# Substitutions in a minibinder against a RidA family protein

The target was a RidA family protein from Actinomycetes.

Target sequence: MSTAPVLTNPEALGTPLGPYSHVSRAGDTVYVAGQVGVAPDGELAGEDVMAQTRQAFANIRMALESEGMGLENIARLTTYLVDADDIAPFYEVRAQIFPELFPNGKYPPNTLLVIERLVKPEFRIEIDAIGYAG

Starting binder sequence: MSILESAVEAARKKGYDIKASDYEEVVVKKSKDYAFYKFKLKKGAKKAKRNPKIPPSFLIDFEHEGKKYFALPPFTAKDGTEYLFVNKSN

Predicted complex (target, then binder):
């Protein structure tokens, strides 16, 4: 009996950009590799951070659903931006998202960072997610 | 009823004043594990307006032919093009 995590790549998320998997399942916990604003057709959803944020969450949803979870199972988020001027637009999108995802007003832990660059210069946001359903 | 008509009906319930005849399909990608549709607002059609008295939706859930889907609300890309994205859900 193996205690190693189960590593998978849902087709909707495309081939990983390097030597990693999109999804890692360890018991009741799912780790979703950082998702960017790339739609299932391989194209950016838009050039701006707001469009890319919506797509990143759509991608996280598809990753979690591949393991029988939904966005309501998010236990933690980590958000990486590349431009401090994108913080305000990101908060604007989050204000639309979080009441719908967490209607009881209890929000998962989150870290928000502004970093030098993501793997491609057109990426404005990347979001890690950890899901739990125990 | 087409997947576009179902998505538009769901978006209208969430306060978006849109109609299926204003959109054209530009991408369909399907496999056993997923489906993705990209619909583009036709040139000359009016961009979506949203009823501000209805809370905004982040992702719009709906069913079509017994299968679950979600749409991203209509959004405008940097070049002014409006899109409606639809994804199969599990």
């Amino acid at each position: 009996m193996s205690t190693a995590p189960v590593l998978t790549n849902p087709e909707a998320l495309g081939t990983p950009l390097g030597p990693y998997s999109h999804v890692s399942r360890a018991g009741d916990t799912v780790y979703v590799a950082g998702q960017v604003g790339v739609a299932p057709d391989g194209e950016l959803a838009g050039e701006d951070v707001m469009a890319q944020t919506r797509q990143a969450f759509a991608n996280i949803r598809m990753a979690l659903e591949s393991e029988g979870m939904g966005l309501e199972n998010i236990a933690r988020l980590t958000t990486y931006l590349v431009d401090a001027d994108d913080i305000a637009p990101f908060y604007e999108v989050r204000a639309q998202i979080f009441p719908e995802l967490f209607p009881n007003g209890k929000y998962p832990p989150n870290t928000l960072l502004v970093i030098e660059r993501l793997v491609k210069p057109e990426f404005r946001i990347e979001i890690d997610a950890i899901g739990y359903a125990g | 009823m087409s997947i576009l008509e179902s998505a538009v009906e769901a978006a209208r319930k969430k306060g978006y004043d849109i109609k299926a005849s204003d959109y054209e399909e530009v991408v369909v990608k399907k496999s056993k594990d997923y489906a993705f549709y990209k619909f583009k607002l036709k040139k000359g059609a009016k961009k979506a307006k949203r009823n501000p008295k209805i809370p905004p939706s982040f992702l719009i859930d709906f069913e079509h032919e017994g299968k679950k889907y979600f749409a991203l609300p209509p959004f405008t890309a940097k070049d002014g093009t409006e899109y409606l994205f639809v994804n199969k859900s599990n």

Every structure and every change in binding described here was predicted by computer rather than measured.

## 1. Phenylalanine 36 to leucine

Changing the binder's phenylalanine 36 to leucine made predicted binding much weaker, so the starting design remained the incumbent, the best so far. Phe36, on strand 2, had rested against the target's loop residues Ala39, Pro40 and Asp41. The mutant could not be placed reliably on the target. Leucine is also hydrophobic, but probably could not replace the ring's broad, flat face.

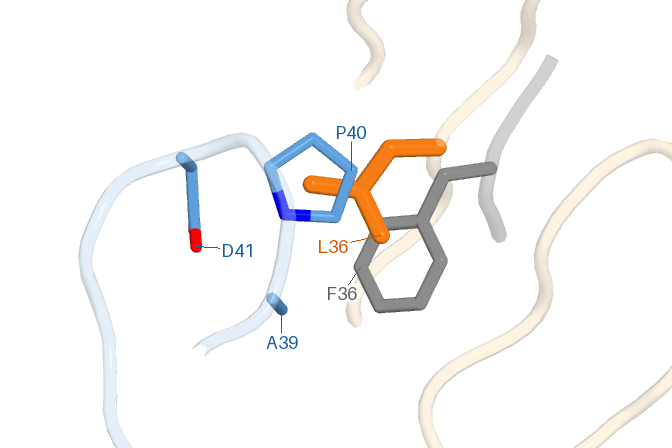
Phenylalanine 36 (gray) to leucine (orange), with target residues Ala39, Pro40 and Asp41 in blue. Only one of the repeated predictions is pictured each time, with dashes for its possible hydrogen bonds; the discussion ignores those that don't recur across predictions.

## 2. Lysine 38 to glutamate

Predicted binding was far weaker with lysine 38 changed to glutamate. This strand 2 lysine had formed a salt bridge with target Asp41, and no trustworthy arrangement emerged without it. Reversing the charge presumably removed an attraction and added a repulsion.

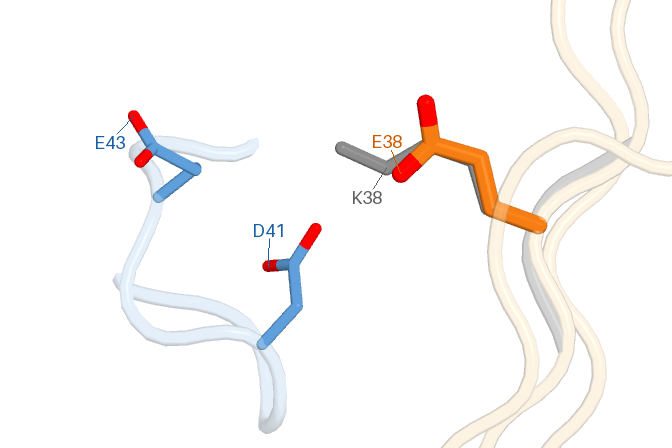
Lysine 38 to glutamate, overlaid on the earlier pose, with target Asp41 and Glu43.

## 3. Tyrosine 34 to alanine

The substitution of tyrosine 34 to alanine strengthened predicted binding, and this mutant became the incumbent. From strand 2, both side chains lay against the target's loop residues Glu11 and Ala12. A methyl group seemed sufficient here, although the unchanged partners did not explain the gain.

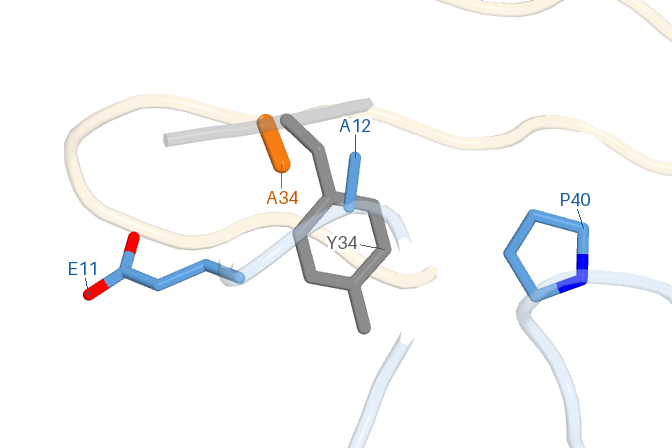
Tyrosine 34 to alanine, beside target Glu11, Ala12 and Pro40.

## 4. Phenylalanine 70 to valine

Converting phenylalanine 70 to valine greatly weakened predicted binding. Phe70, on strand 4, had covered Ala58, Arg61 and Met62 on a target helix, whereas the mutant's placement was uncertain. The short, branched valine probably could not span that patch.

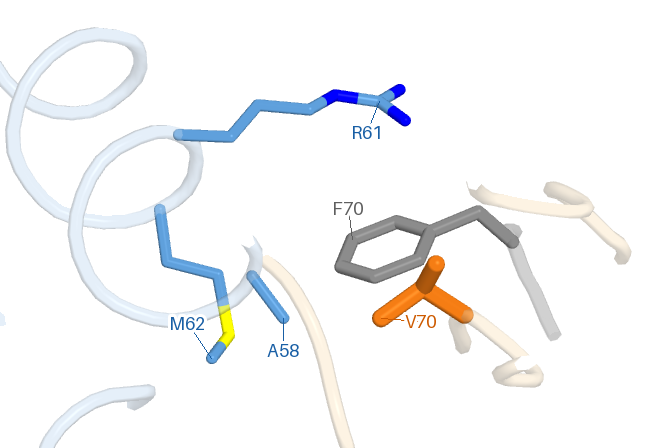
Phenylalanine 70 to valine, with target Ala58, Arg61 and Met62.

## 5. Phenylalanine 36 to leucine, with Ala34 present

Repeated on the Ala34 incumbent, phenylalanine 36 to leucine again gave much weaker predicted binding. Without the ring against target Ala39, Pro40 and Asp41, there was no dependable model of the complex. Trimming nearby binder position 34 had not made leucine acceptable.

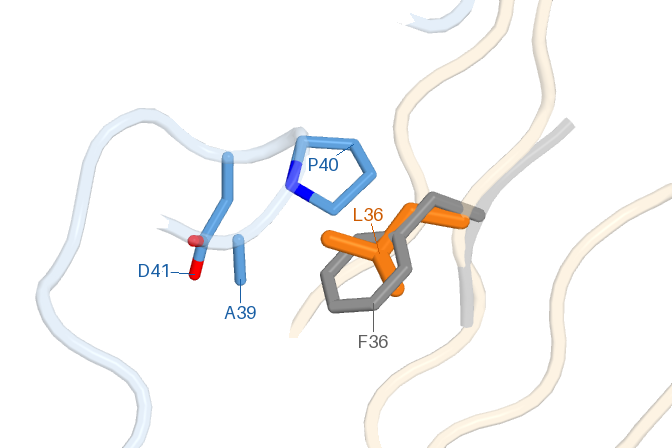
Phenylalanine 36 to leucine, superimposed on the earlier pose, with target Ala39, Pro40 and Asp41.

## 6. Lysine 29 to histidine

With lysine 29 changed to histidine, predicted binding was weaker. In the incumbent, Lys29 on strand 1 donated a hydrogen bond to the backbone of target Pro40. Histidine only grazed that proline, perhaps because it lacks lysine's reach. Elsewhere, binder Phe58 lost its backbone hydrogen bond to target Arg54.

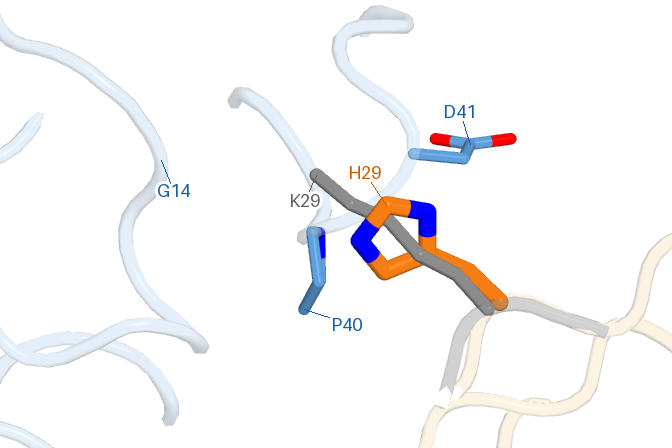
Lysine 29 to histidine, near target Gly14, Pro40 and Asp41.

## 7. Aspartate 61 to leucine

Changing the binder's aspartate 61 to leucine weakened predicted binding sharply. The aspartate, on strand 3, had made a salt bridge with the target's Arg61. Leucine has no charge to offer an arginine, which may be why the mutant found no convincing position.

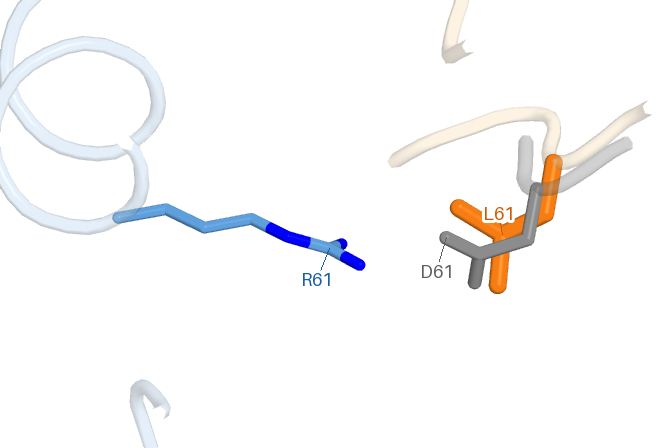
Binder aspartate 61 to leucine, with target Arg61.

## 8. Phenylalanine 85 to tryptophan

The phenylalanine 85 to tryptophan mutant was predicted to bind more weakly. On strand 6, tryptophan kept phenylalanine's contacts with target Ala39 and Ala45 and also reached Gln55. Binder Lys38 gained a salt bridge to target Glu43, while binder Ser57 and Pro73 engaged target Arg54. These additions did not explain the decline, though the larger ring may have fitted awkwardly.

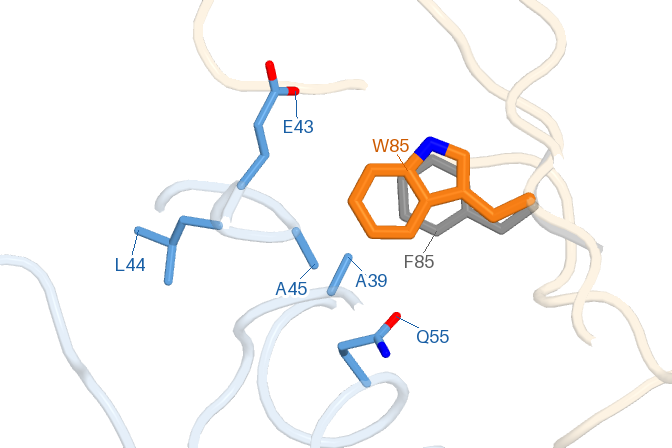
Phenylalanine 85 to tryptophan, among target Ala39, Glu43, Leu44, Ala45 and Gln55.

## 9. Phenylalanine 36 to glutamine

Much weaker predicted binding followed the change of phenylalanine 36 to glutamine. The fit against target Ala39, Pro40 and Asp41 gave way to an unreliable complex. Since polar glutamine and nonpolar leucine both fared badly, the aromatic ring itself probably mattered. Such rings often stack well on proline.

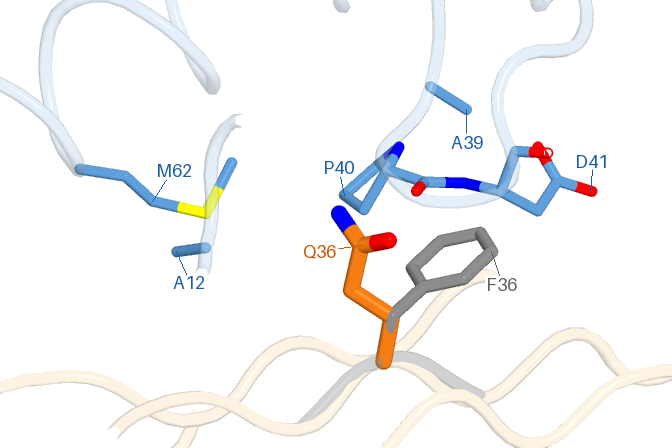
Phenylalanine 36 to glutamine, laid over the earlier pose, with target Ala12, Ala39, Pro40, Asp41 and Met62.

## 10. Phenylalanine 70 to aspartate

Changing phenylalanine 70 to aspartate left predicted binding far weaker, with no credible placement on the target. Aspartate could in principle pair with target Arg61, but it was probably a poor cover for the target's nonpolar Ala58 and Met62, where the ring had also rested.

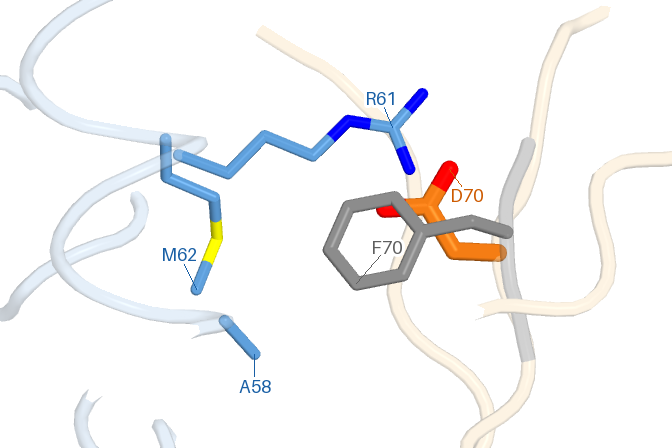
Phenylalanine 70 to aspartate, beside target Ala58, Arg61 and Met62.

## 11. Lysine 38 to alanine

Shortening lysine 38 to alanine made predicted binding much weaker. Alanine could not form the salt bridge to target Asp41, and the binder's position became uncertain. Because alanine adds no opposing force of its own, losing the lysine appeared sufficient to do the damage, even without glutamate's repulsion.

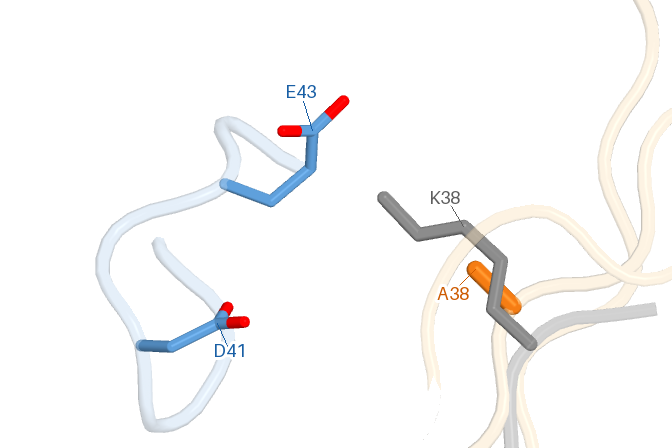
Lysine 38 to alanine, with target Asp41 and Glu43.

## 12. Phenylalanine 85 to threonine

Predicted binding grew stronger when phenylalanine 85 was changed to threonine, which joined Ala34 in the new incumbent. Threonine gave up the ring's contacts with target Ala39 and Ala45 and made no lasting ones itself. However, binder Ser57 gained a backbone hydrogen bond to target Arg54, binder Pro73 settled against that arginine, and binder Phe58 reached target Val93.

Less bulk may have let the binder seat better, consistent with tryptophan's opposite effect. The Arg54 contacts alone were an unlikely cause, since the tryptophan mutant had gained them too.

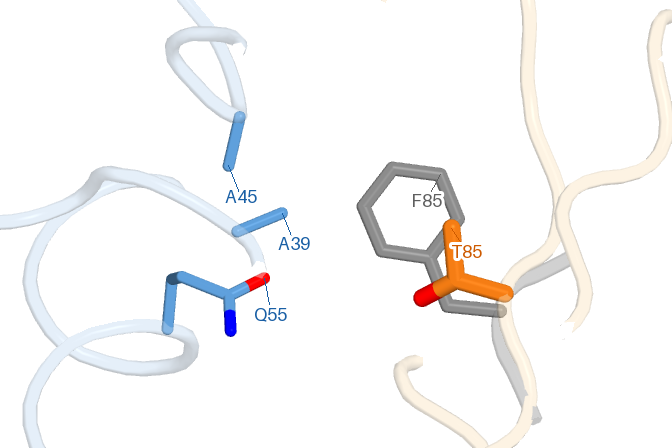
Phenylalanine 85 to threonine, near target Ala39, Ala45 and Gln55.

## 13. Alanine 35 to serine

The substitution of alanine 35 to serine greatly weakened predicted binding. Neither residue consistently touched the target, yet binder Ala34 lost contact with target Glu11, and binder Ser57 lost its backbone hydrogen bond to target Arg54. The effect seemed indirect, with the added hydroxyl perhaps disturbing how strand 2 sat within the binder.

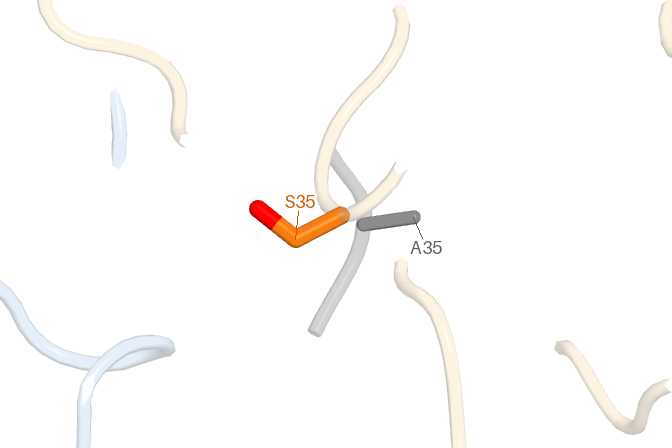
Alanine 35 to serine, with no target residue near enough to draw.

## 14. Leucine 59 to glutamate

Changing leucine 59 to glutamate gave weaker predicted binding. This loop residue traded packing against target Ala58 for a salt bridge with target Arg61, while binder Leu72 picked up contact with that alanine. The new bridge may have added little because the incumbent's Asp61 already paired with the same arginine.

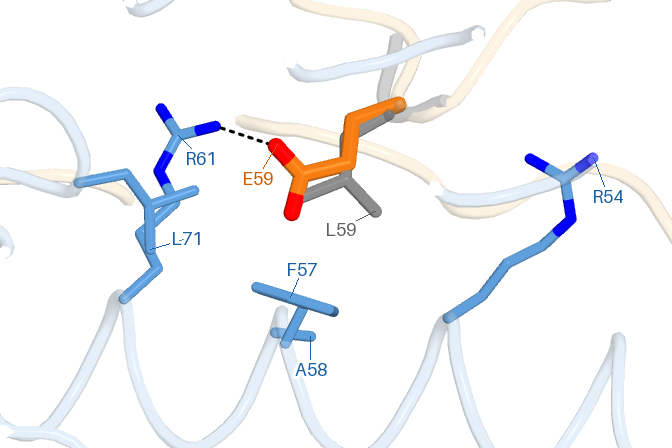
Leucine 59 to glutamate, among target Arg54, Phe57, Ala58, Arg61 and Leu71.

## 15. Phenylalanine 70 to serine

The phenylalanine 70 to serine mutant had far weaker predicted binding. Serine did not maintain the contacts with target Ala58, Arg61 and Met62, and binder Ser89 lost its hydrogen bond to that arginine. Binder Phe58 exchanged target Arg54 and Val93 for Ala58, Leu71 and Leu101, suggesting that the ring at position 70 had helped hold the surrounding interface in place.

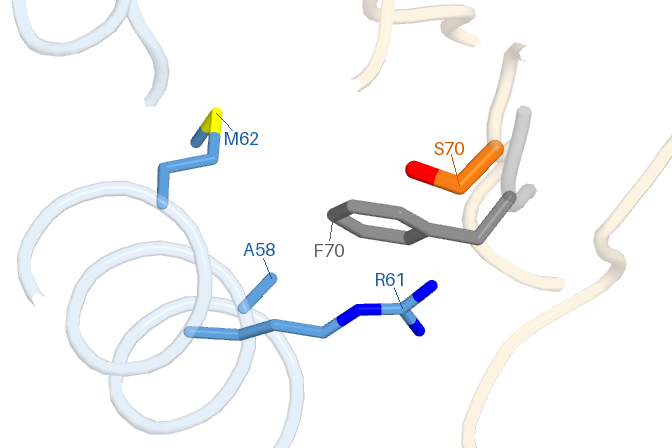
Phenylalanine 70 to serine, with target Ala58, Arg61 and Met62.

## 16. Lysine 29 to serine

Predicted binding became much weaker on changing lysine 29 to serine. The hydrogen bond to the backbone of target Pro40 disappeared, with no stable contact in its place. Binder Ser57 gained a hydrogen bond to target Glu100, but it and binder Phe58 lost their backbone bonds to target Arg54, and Phe58 left target Val93. As with histidine, insufficient reach was a plausible cause.

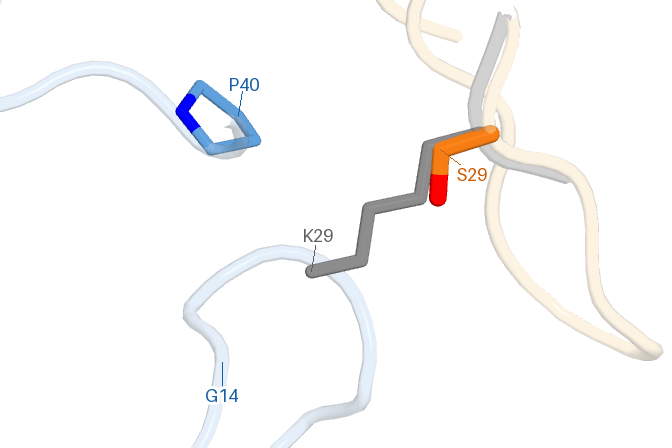
Lysine 29 to serine, near target Gly14 and Pro40.

## 17. Threonine 76 to lysine

Changing threonine 76 to lysine left predicted binding essentially unchanged, and the incumbent stayed. On strand 5, threonine had only brushed target Ala45, Gly46 and Glu47, and lysine merely skimmed the latter two without forming a salt bridge. Binder Asp33 no longer sat near the like charge of target Glu11, but no net benefit was apparent.

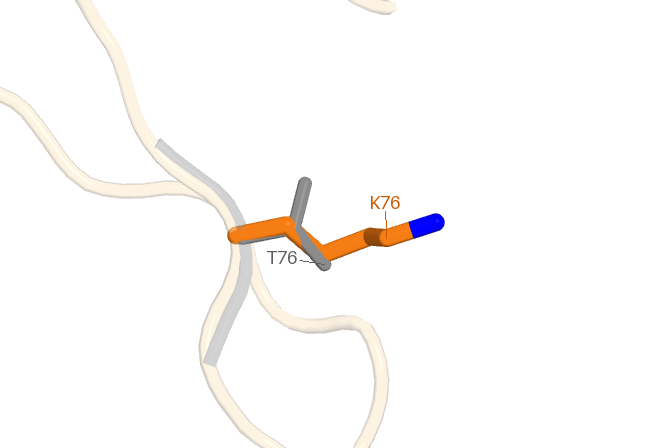
Threonine 76 to lysine, with no target residue close enough to show.

## 18. Phenylalanine 70 to tryptophan

Enlarging phenylalanine 70 to tryptophan made predicted binding much weaker. Tryptophan still met target Ala58 and Met62 but missed Arg61. Binder Leu59 shifted from target Ala58 to Arg61, while binder Phe58 lost its backbone hydrogen bond to target Arg54 and swapped target Val93 for Leu101. With smaller residues also faring badly, the patch seemed to need phenylalanine's particular size and shape.

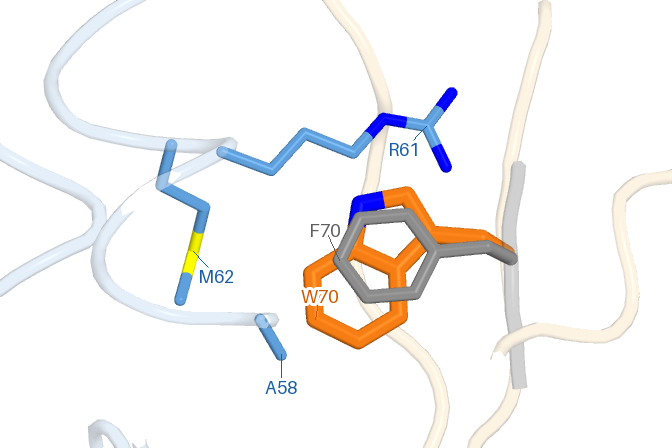
Phenylalanine 70 to tryptophan, beside target Ala58, Arg61 and Met62.

## 19. Phenylalanine 58 to glycine

Changing phenylalanine 58 to glycine strengthened predicted binding, making this mutant the incumbent. The loop phenylalanine had lain against target Arg54, Phe57, Val93 and Ile97, with a backbone hydrogen bond to the arginine. Glycine kept only glancing contact with target Arg54 and Ile97. Lys14, on the binder's first helix, gained a salt bridge to target Glu100, while binder Asn90 lost some of its contact with target Glu65.

Removing the ring may have relaxed the loop and allowed the new charge pair, but the contacts did not fully explain the gain.

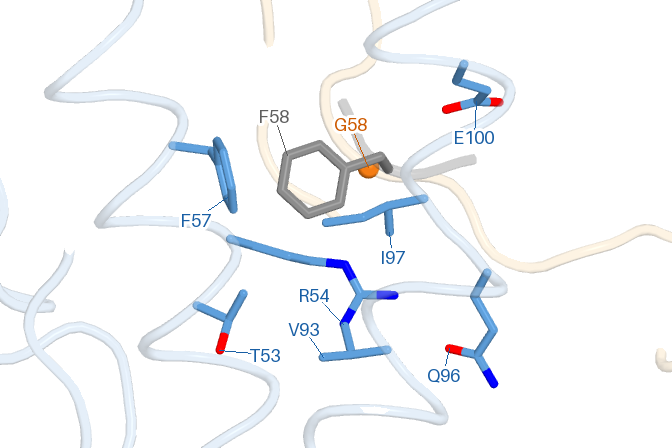
Phenylalanine 58 to glycine, with target residues including Arg54, Phe57, Val93, Ile97 and Glu100.

## The final design and what the target favored

The best design combined tyrosine 34 to alanine, phenylalanine 85 to threonine and phenylalanine 58 to glycine. Its predicted binding was much stronger than the starting design's, and its interface was modelled with confidence.

Final binder sequence: MSILESAVEAARKKGYDIKASDYEEVVVKKSKDAAFYKFKLKKGAKKAKRNPKIPPSGLIDFEHEGKKYFALPPFTAKDGTEYLTVNKSN

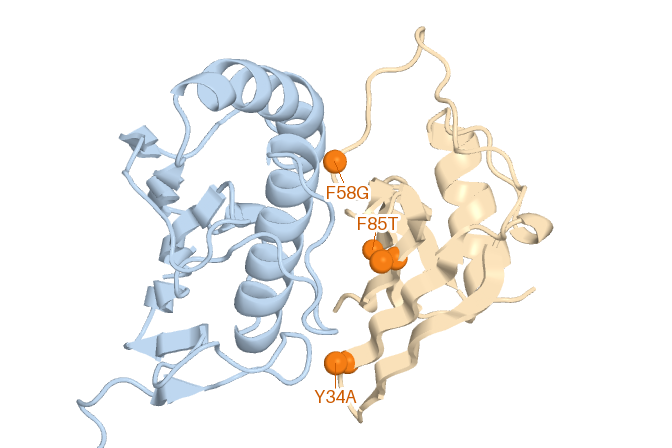
The final complex, with the target pale blue, the binder pale orange and the side chains that differ from the start as orange spheres.

The predictions favored phenylalanine at binder position 36, against the target loop around Pro40, and at position 70, against the target helix at Ala58, Arg61 and Met62. Every replacement tried at either position was very costly. They also favored well-matched polar partners: binder Lys38 with target Asp41, binder Asp61 with target Arg61, and the long binder Lys29 reaching the backbone of target Pro40.

Smaller side chains were preferred over the original rings at binder positions 34, 58 and 85, even where this sacrificed contacts. Leucine was favored over glutamate at binder position 59, and alanine over serine at 35, while lysine at 76 made no clear difference. By these predictions, a binder should avoid resizing the anchoring phenylalanines, removing the paired charges or shortening Lys29, and should carry little bulk at positions 34, 58 and 85.